Q: The target is a DinB-like domain-containing protein from Algoriphagus.

Target sequence: MKTLFSFAIIFLAGVIPTFSQTTNDFLVKQLEYSHSSENWFAPINVATEGINATQANWHDESENHSIAQLVSHLVFWNDRLLQAIKGNPAPQFEGDNEETFSEISEDEWTNMVEKLDQIMNEIEVETKKLEGKQLEGWSETLANIAAHNAYHTGQIVYIRKQNNWWR

Starting minibinder sequence: GEEERKRIIAILAELVPKSEGDAELSERLYALIKELIDAAEEIGAPELDEFIEDAEYLHAKVAQIMQGKMQ

Folding the sequences together gives this model.
């Protein structure tokens, strides 16, 4: 009985490492799917592709945010997360969340899209480095930011559909 | 000793969530936990590995409190 059970454990251990997925793998995949790797929904790179500064700053008559405001908001929160993971957390944000939906000047639009892409790449790099208790400690926040990125990407796609700028 | 290290972790585990909304407390906890990790790593004794791991978890949690909640 013990010999057969021990043999089965040794066999499974030899196979499991080749099929094992980690929390790290799942988190990185979700970050990528919300950033640059199309899976079930459009990632942010697809959602912002081909948008010029005039389109980005377009507003309807509502209090809804523009594409530019949504991108600036994503830059703000993703950069704060990136710096915190790297060991440089900023002081707690005490401002109004509405302040993070900033206007972007026409000449800065392309730079802000590129900045967001770079920050998201760096978050993926830093996430891949996390192990053990640091990975366990960061897991919920990383899952939350992937969802947050997808949430606002959905708003961007909605604005594009409203204006016949989508596909 | 081990019991004292576990008491330190328990105290920090109580304080870390209380630092939400208290910028001064969260910054102080972040710095303190970092110093504890650095000191323990400099000693390098294997019996400190669990303390370092527990402190690293709390350090990440303080950093997340400081990062804030996305809205």

A: All the structures and mutation effects discussed here come from computation, and none has been measured in an experiment.

Q: What does Gln64Phe do in the binder's third helix?

A: Gln64 lies against target Trp138 and Thr141, hydrogen bonding to Thr141 and the backbone of Gly137. Replacing it is predicted to be harmless, with no real gain, so the starting sequence remains the working design. Phenylalanine rests on target Glu140 and Thr141, and binder Lys61 gains a salt bridge to Glu140, which may offset the lost hydrogen bonds.

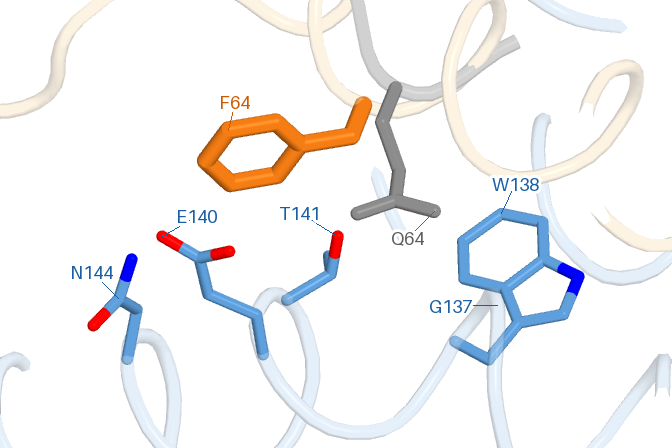
Gln64Phe, with the old side chain in gray, the new one in orange, and target Gly137, Trp138, Glu140 and Thr141 in blue. Throughout, dashed lines are the polar contacts of just the one model drawn; the text counts only contacts that most of the models share.

Q: What about Met70Tyr, in the binder's tail?

A: Met70 touches target Trp77, Ile145 and His148. The predicted effect is neutral, and methionine stays. Tyrosine keeps those partners, reaches target Asn144 and hydrogen bonds to the Ile145 backbone. There seems to be room for a ring here, though the added contacts bring no advantage.

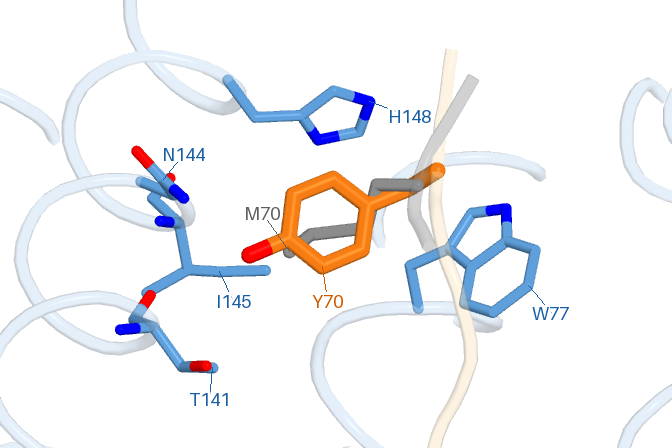
Met70Tyr beside target Trp77, Asn144, Ile145 and His148.

Q: How does Gln64Thr fare, replacing the glutamine that hydrogen bonds to target Gly137 and Thr141?

A: It outperforms the working design by a wide margin in silico and takes its place. Threonine sits against target Trp138 and Thr141 without those hydrogen bonds, and binder Lys61 now rests on target Gly137. A compact side chain probably lets the helix fit this surface better than either long glutamine or bulky phenylalanine does.

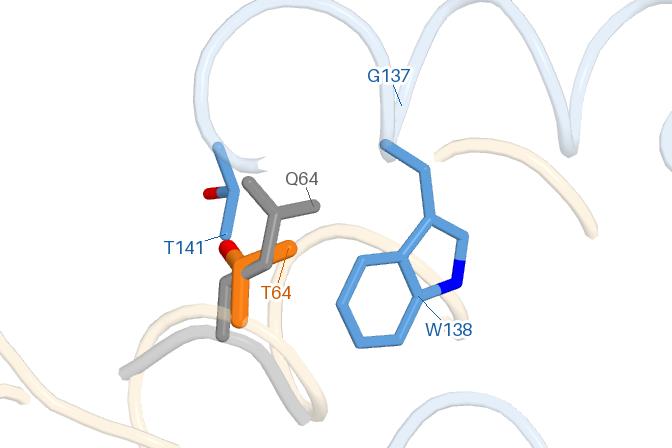
Gln64Thr with target Gly137, Trp138 and Thr141.

Q: Earlier in that helix, binder Glu53 leans on target Lys133. What happens with Glu53Phe?

A: The mutation is predicted to be harmful and is dropped. The ring only grazes Lys133, although binder Glu56 and Ala60 pick up contacts with target Gln134. A flexible polar side chain may simply be a better neighbor for the charged lysine than a rigid hydrophobic one.

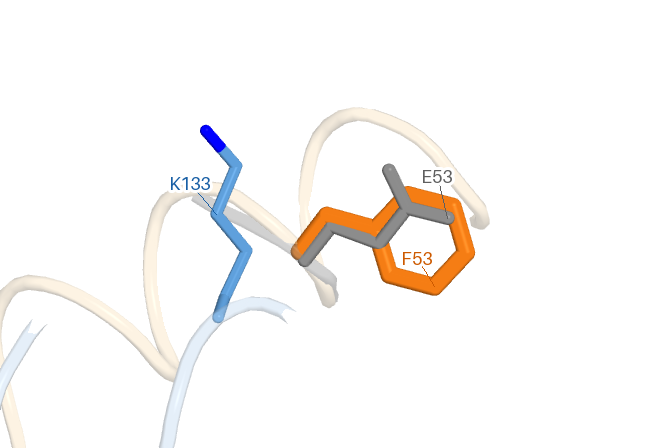
Glu53Phe next to target Lys133.

Q: And Gly21Leu, in the loop between the binder's first two helices?

A: The Gly21 backbone hydrogen bonds to target Gln92. Leucine is predicted to be tolerated, without enough benefit to be kept. It finds no lasting partner, and binder positions 21 and 22 both lose their bonds to Gln92. New contacts from binder Ala23 to target Gln92, and from binder Glu27 to target Pro91, may compensate.

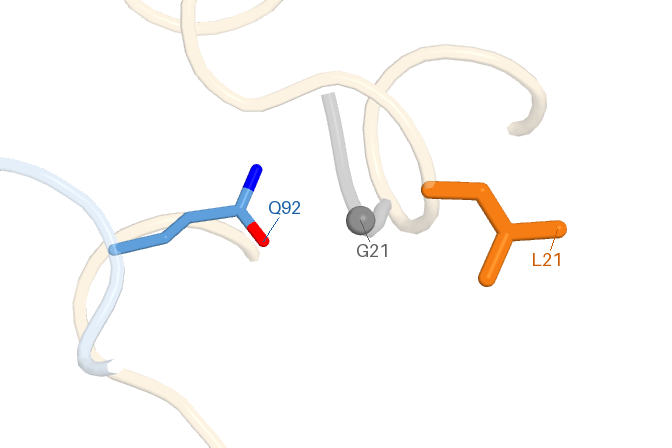
Gly21Leu near target Gln92.

Q: Binder Lys69, in the tail, only brushes target Trp77. What is predicted for Lys69Ile?

A: The two designs perform about equally in silico, so lysine remains. Isoleucine makes just as little contact with Trp77, which suggests that this side chain contributes little to the interface, charged or hydrophobic.

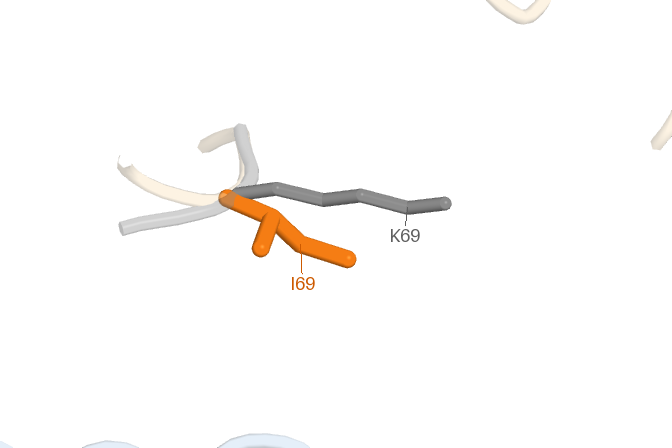
Lys69Ile, with no target residue near enough to be drawn.

Q: What does Met66Tyr do near the end of the third helix?

A: Met66 rests on target Pro89, and its backbone hydrogen bonds to target Arg80. The predicted effect is negative, so methionine is retained. Tyrosine spreads along target Pro89, Ala90 and Pro91 and makes a backbone-to-backbone bond with Gln92. Meanwhile, binder Ser19, Gly21 and Asp22 all lose their backbone bonds to Gln92. The ring may disturb how the binder's loop meets the target's, at a cost that the new contacts do not repay.

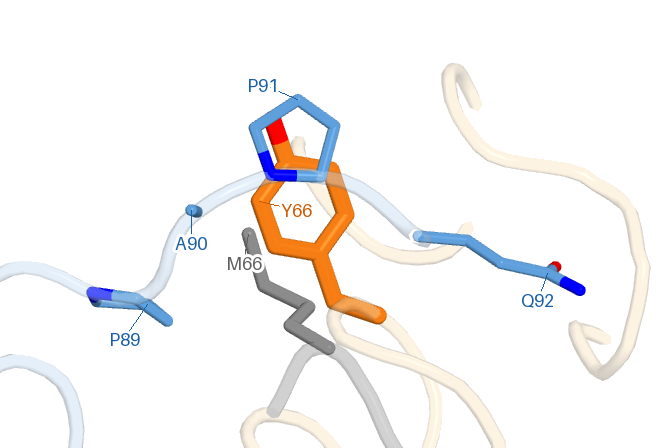
Met66Tyr alongside target Pro89, Ala90, Pro91 and Gln92.

Q: Back at the glutamate that touches target Lys133, how does Glu53Gln compare?

A: It is predicted to be harmless, and the working design is unchanged. Glutamine maintains the contact with Lys133. Taken with the phenylalanine result, this suggests that the shape and polarity of binder residue 53 matter more than its negative charge.

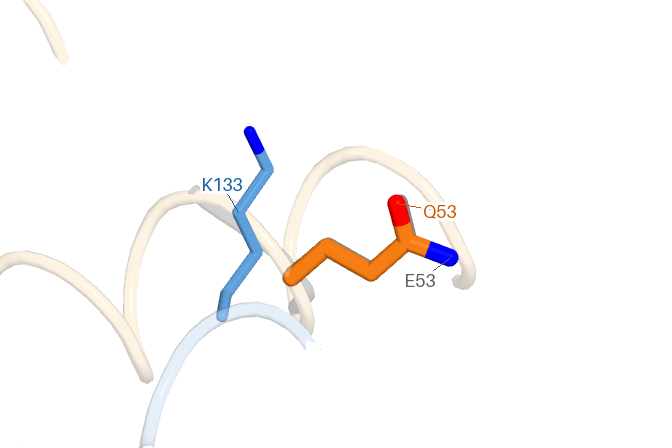
Glu53Gln beside target Lys133.

Q: What about Met66Ile, at the methionine that meets target Pro89 and Arg80?

A: This design underperforms severely in silico and is set aside. Isoleucine preserves both the Pro89 contact and the backbone bond to Arg80. Binder Asp22 loses its bond to target Gln92, but that also happens harmlessly with Gly21Leu, so the contacts do not explain the size of the drop. Possibly the site needs methionine's flexible, unbranched chain, which neither isoleucine nor tyrosine offers.

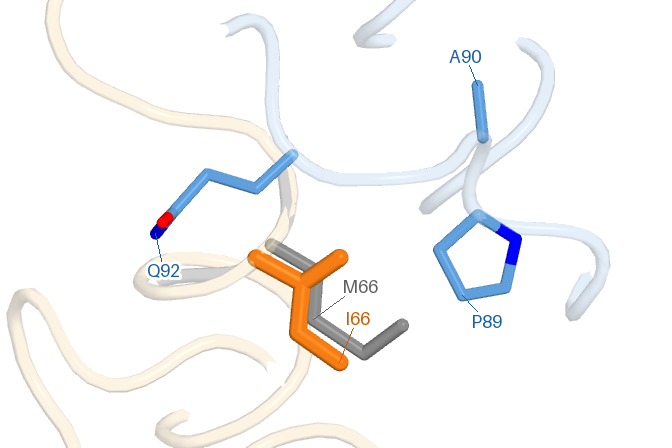
Met66Ile with target Pro89, Ala90 and Gln92.

Q: How does the tail respond to Met70Pro?

A: In the working design, Met70 lies against target Trp77, Asn144, Ile145 and His148. Proline is predicted to be helpful and is carried forward with Thr64. Of those partners it keeps only Trp77 and His148, so broader contact is not the explanation. Proline restricts the backbone as methionine and tyrosine cannot, and it may hold the tail in a shape that suits these aromatic rings.

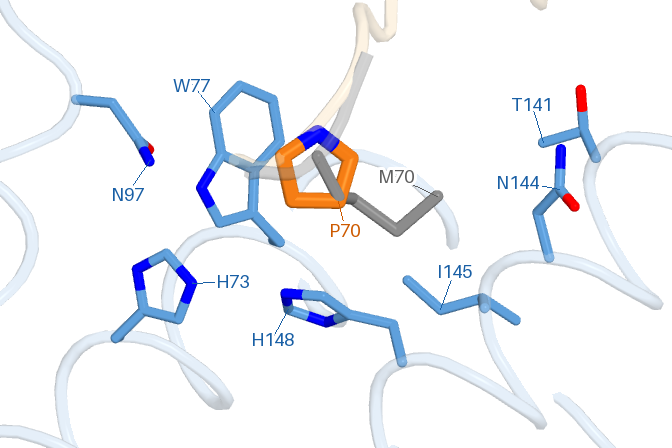
Met70Pro among target residues including Trp77, Asn97, Asn144, Ile145 and His148.

Q: In the second helix, binder Glu27 sits against target Pro91. What comes of Glu27Gln?

A: The predicted effect is negligible, and glutamate stays. Glutamine touches Pro91 too, so this contact probably depends on the similar shape of the two side chains and has little need of a charge.

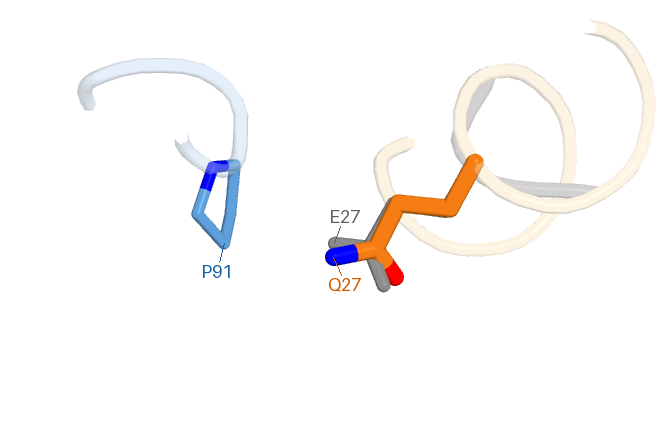
Glu27Gln next to target Pro91.

Q: And Ala63Leu, in the third helix?

A: Ala63 touches target Trp138. The mutation is predicted to be damaging and is not adopted. Leucine still meets Trp138 and also reaches target Pro89. The space between them may suit a methyl group, with a larger side chain fitting only under strain.

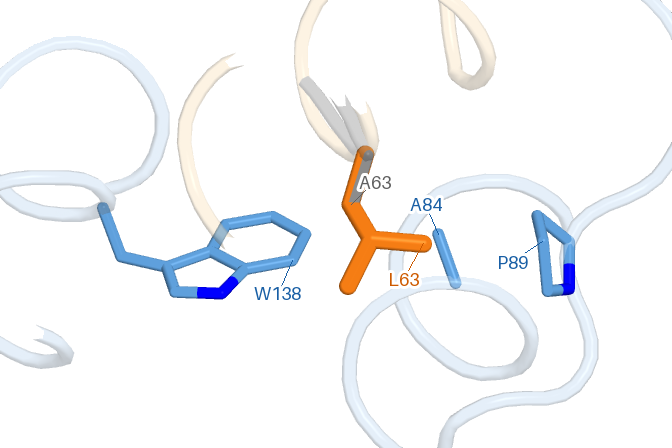
Ala63Leu with target Ala84, Pro89 and Trp138.

Q: One helical turn along, what does Gln67Val do?

A: Gln67 contacts target Arg80, Leu81 and Ala84, and its backbone hydrogen bonds to Arg80. Valine is predicted to be advantageous, joining Thr64 and Pro70 in the working design. It keeps the Arg80 and Leu81 interactions and exchanges Ala84 for target Trp138. In the binder's tail, the Pro70 backbone gains a bond to target Asn97, while Gln71 loses touch with that residue. A compact hydrophobic group likely suits the leucine and tryptophan surface better than a polar amide does.

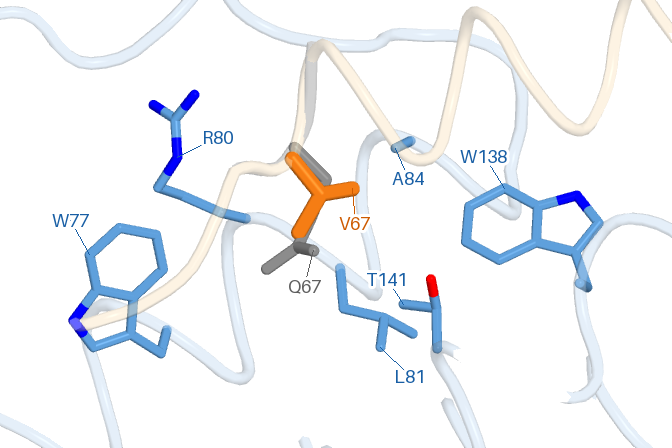
Gln67Val amid target residues including Arg80, Leu81, Ala84 and Trp138.

Q: Binder Glu56, also in the third helix, lies against target Gln134. How does Glu56Leu do?

A: It comes out level with the working design in silico and is not kept. Leucine maintains the Gln134 contact, while the bond from binder Pro70 to target Asn97 disappears. Extra hydrophobicity appears to offer little at this spot.

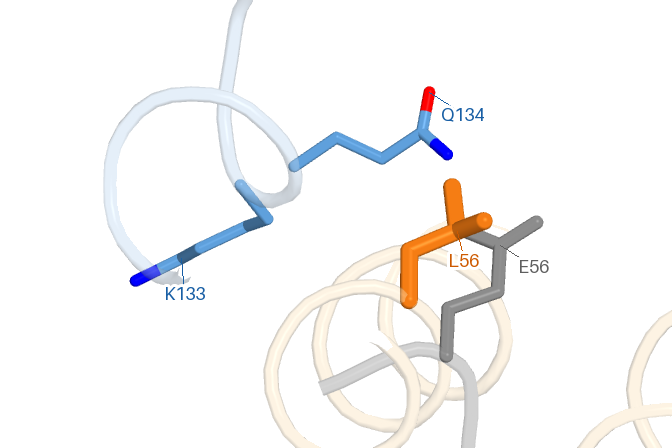
Glu56Leu near target Lys133 and Gln134.

Q: What if the charge beside target Gln134 is reversed, with Glu56Lys?

A: The reversal is predicted to be tolerated, with no gain, so glutamate remains. Lysine also rests on Gln134, and binder Glu53 gains a hydrogen bond to the backbone of target Lys133. The sign of the charge at binder position 56 seems unimportant.

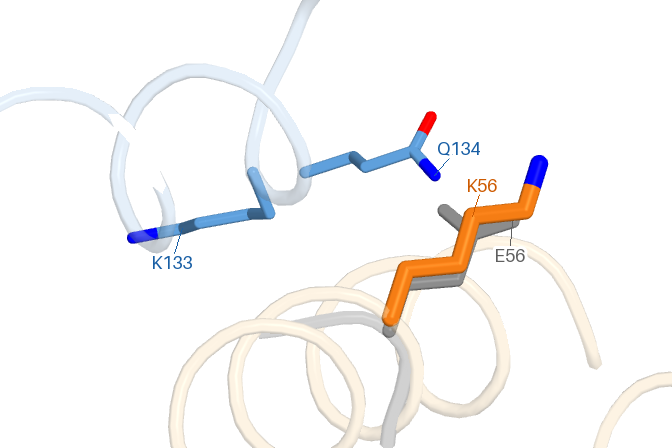
Glu56Lys with target Lys133 and Gln134.

Q: What happens with Ala60Tyr, midway along that helix?

A: Ala60 sits on target Gly137 and Trp138. The predicted effect is strongly negative, and alanine is retained. Tyrosine keeps those partners and hydrogen bonds to target Gln134, but binder Glu56 parts from Gln134, binder Thr64 from target Thr141, and binder Pro70 from target Asn97. Glycine lets a neighboring helix approach closely, so a large ring here probably wedges the surfaces apart.

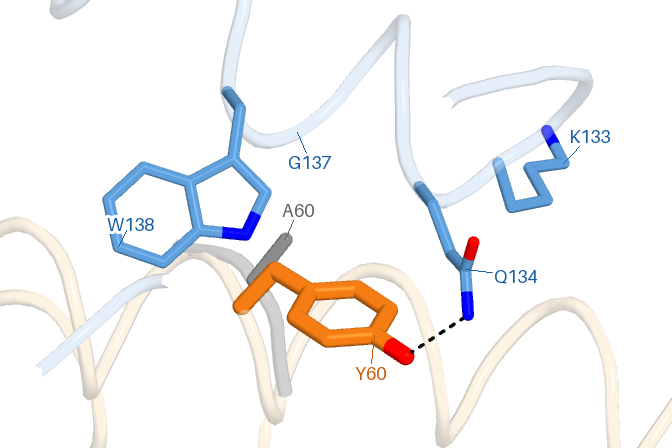
Ala60Tyr beside target Lys133, Gln134, Gly137 and Trp138.

Q: In the binder's loop, Asp22 hydrogen bonds through its backbone to target Gln92. What does Asp22Asn change?

A: Very little: it is predicted to be harmless, and the working design stands. Asparagine makes the same bond, plausibly because a backbone interaction does not need the side chain's charge. The bond between binder Pro70 and target Asn97 is lost without evident cost.

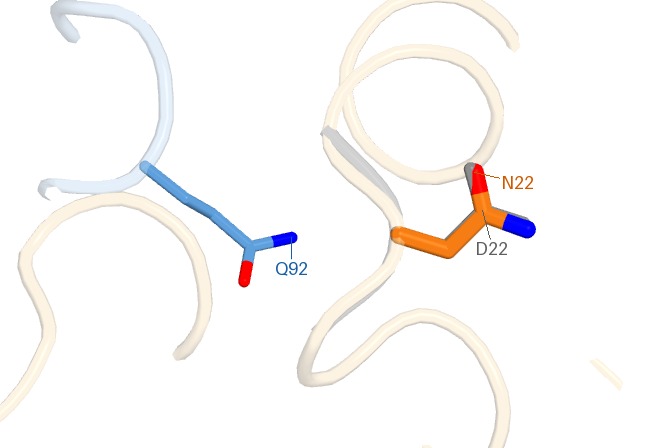
Asp22Asn next to target Gln92.

Q: And Glu56Arg, at the glutamate touching target Gln134?

A: Its predicted effect is neutral, so it is not carried forward. Arginine scarcely contacts Gln134, while binder Glu53 gains a bond to the target Lys133 backbone. With glutamate, leucine, lysine and arginine all comparable, position 56 appears to bear little of the load.

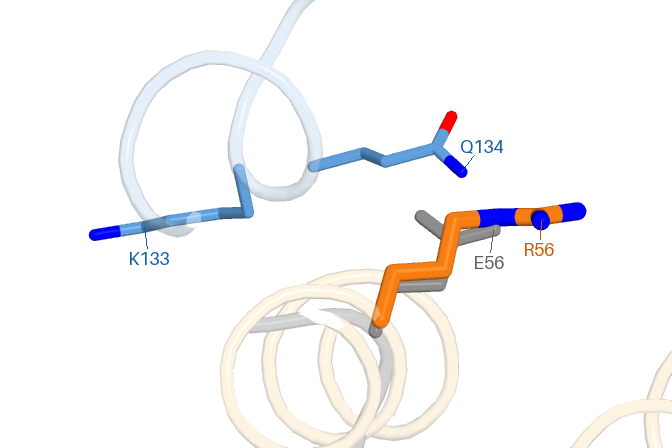
Glu56Arg alongside target Lys133 and Gln134.

Q: Which design comes out best overall?

A: Gln64Thr + Gln67Val + Met70Pro, which far outperforms the starting design in silico and has a confidently predicted interface.

Its sequence is: GEEERKRIIAILAELVPKSEGDAELSERLYALIKELIDAAEEIGAPELDEFIEDAEYLHAKVATIMVGKPQ

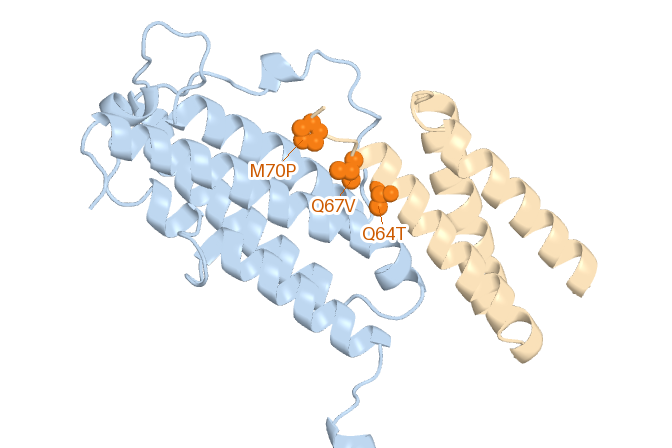
The whole final complex, with the target in pale blue, the binder in pale orange, and the side chains from Gln64Thr + Gln67Val + Met70Pro as orange spheres.

Q: What does this target want from a binder?

A: The predictions favor compact side chains where the binder's third helix meets target Gly137, Trp138, Thr141 and Leu81: alanine at 60 and 63, threonine at 64 and valine at 67. They also favor methionine at binder position 66, against target Pro89, and proline at 70, against target Trp77 and His148. Alongside these, the modelled interface has binder Ser19, Gly21, Asp22 and Ser26 hydrogen bonding to target Gln92, binder Tyr30 on target Pro89, and binder Tyr57 on target Lys133, Glu136 and Gly137. Those serines and tyrosines are never varied, so their requirements remain open.

Binder positions 21, 22, 27, 56 and 69 accept the substitutions tried, and 53 takes either glutamate or glutamine. The predictions argue against bulk at 60 or 63, isoleucine or tyrosine at 66, and phenylalanine at 53. On this surface, they appear to reward a close fit around target Trp138 more than larger side chains or additional hydrogen bonds.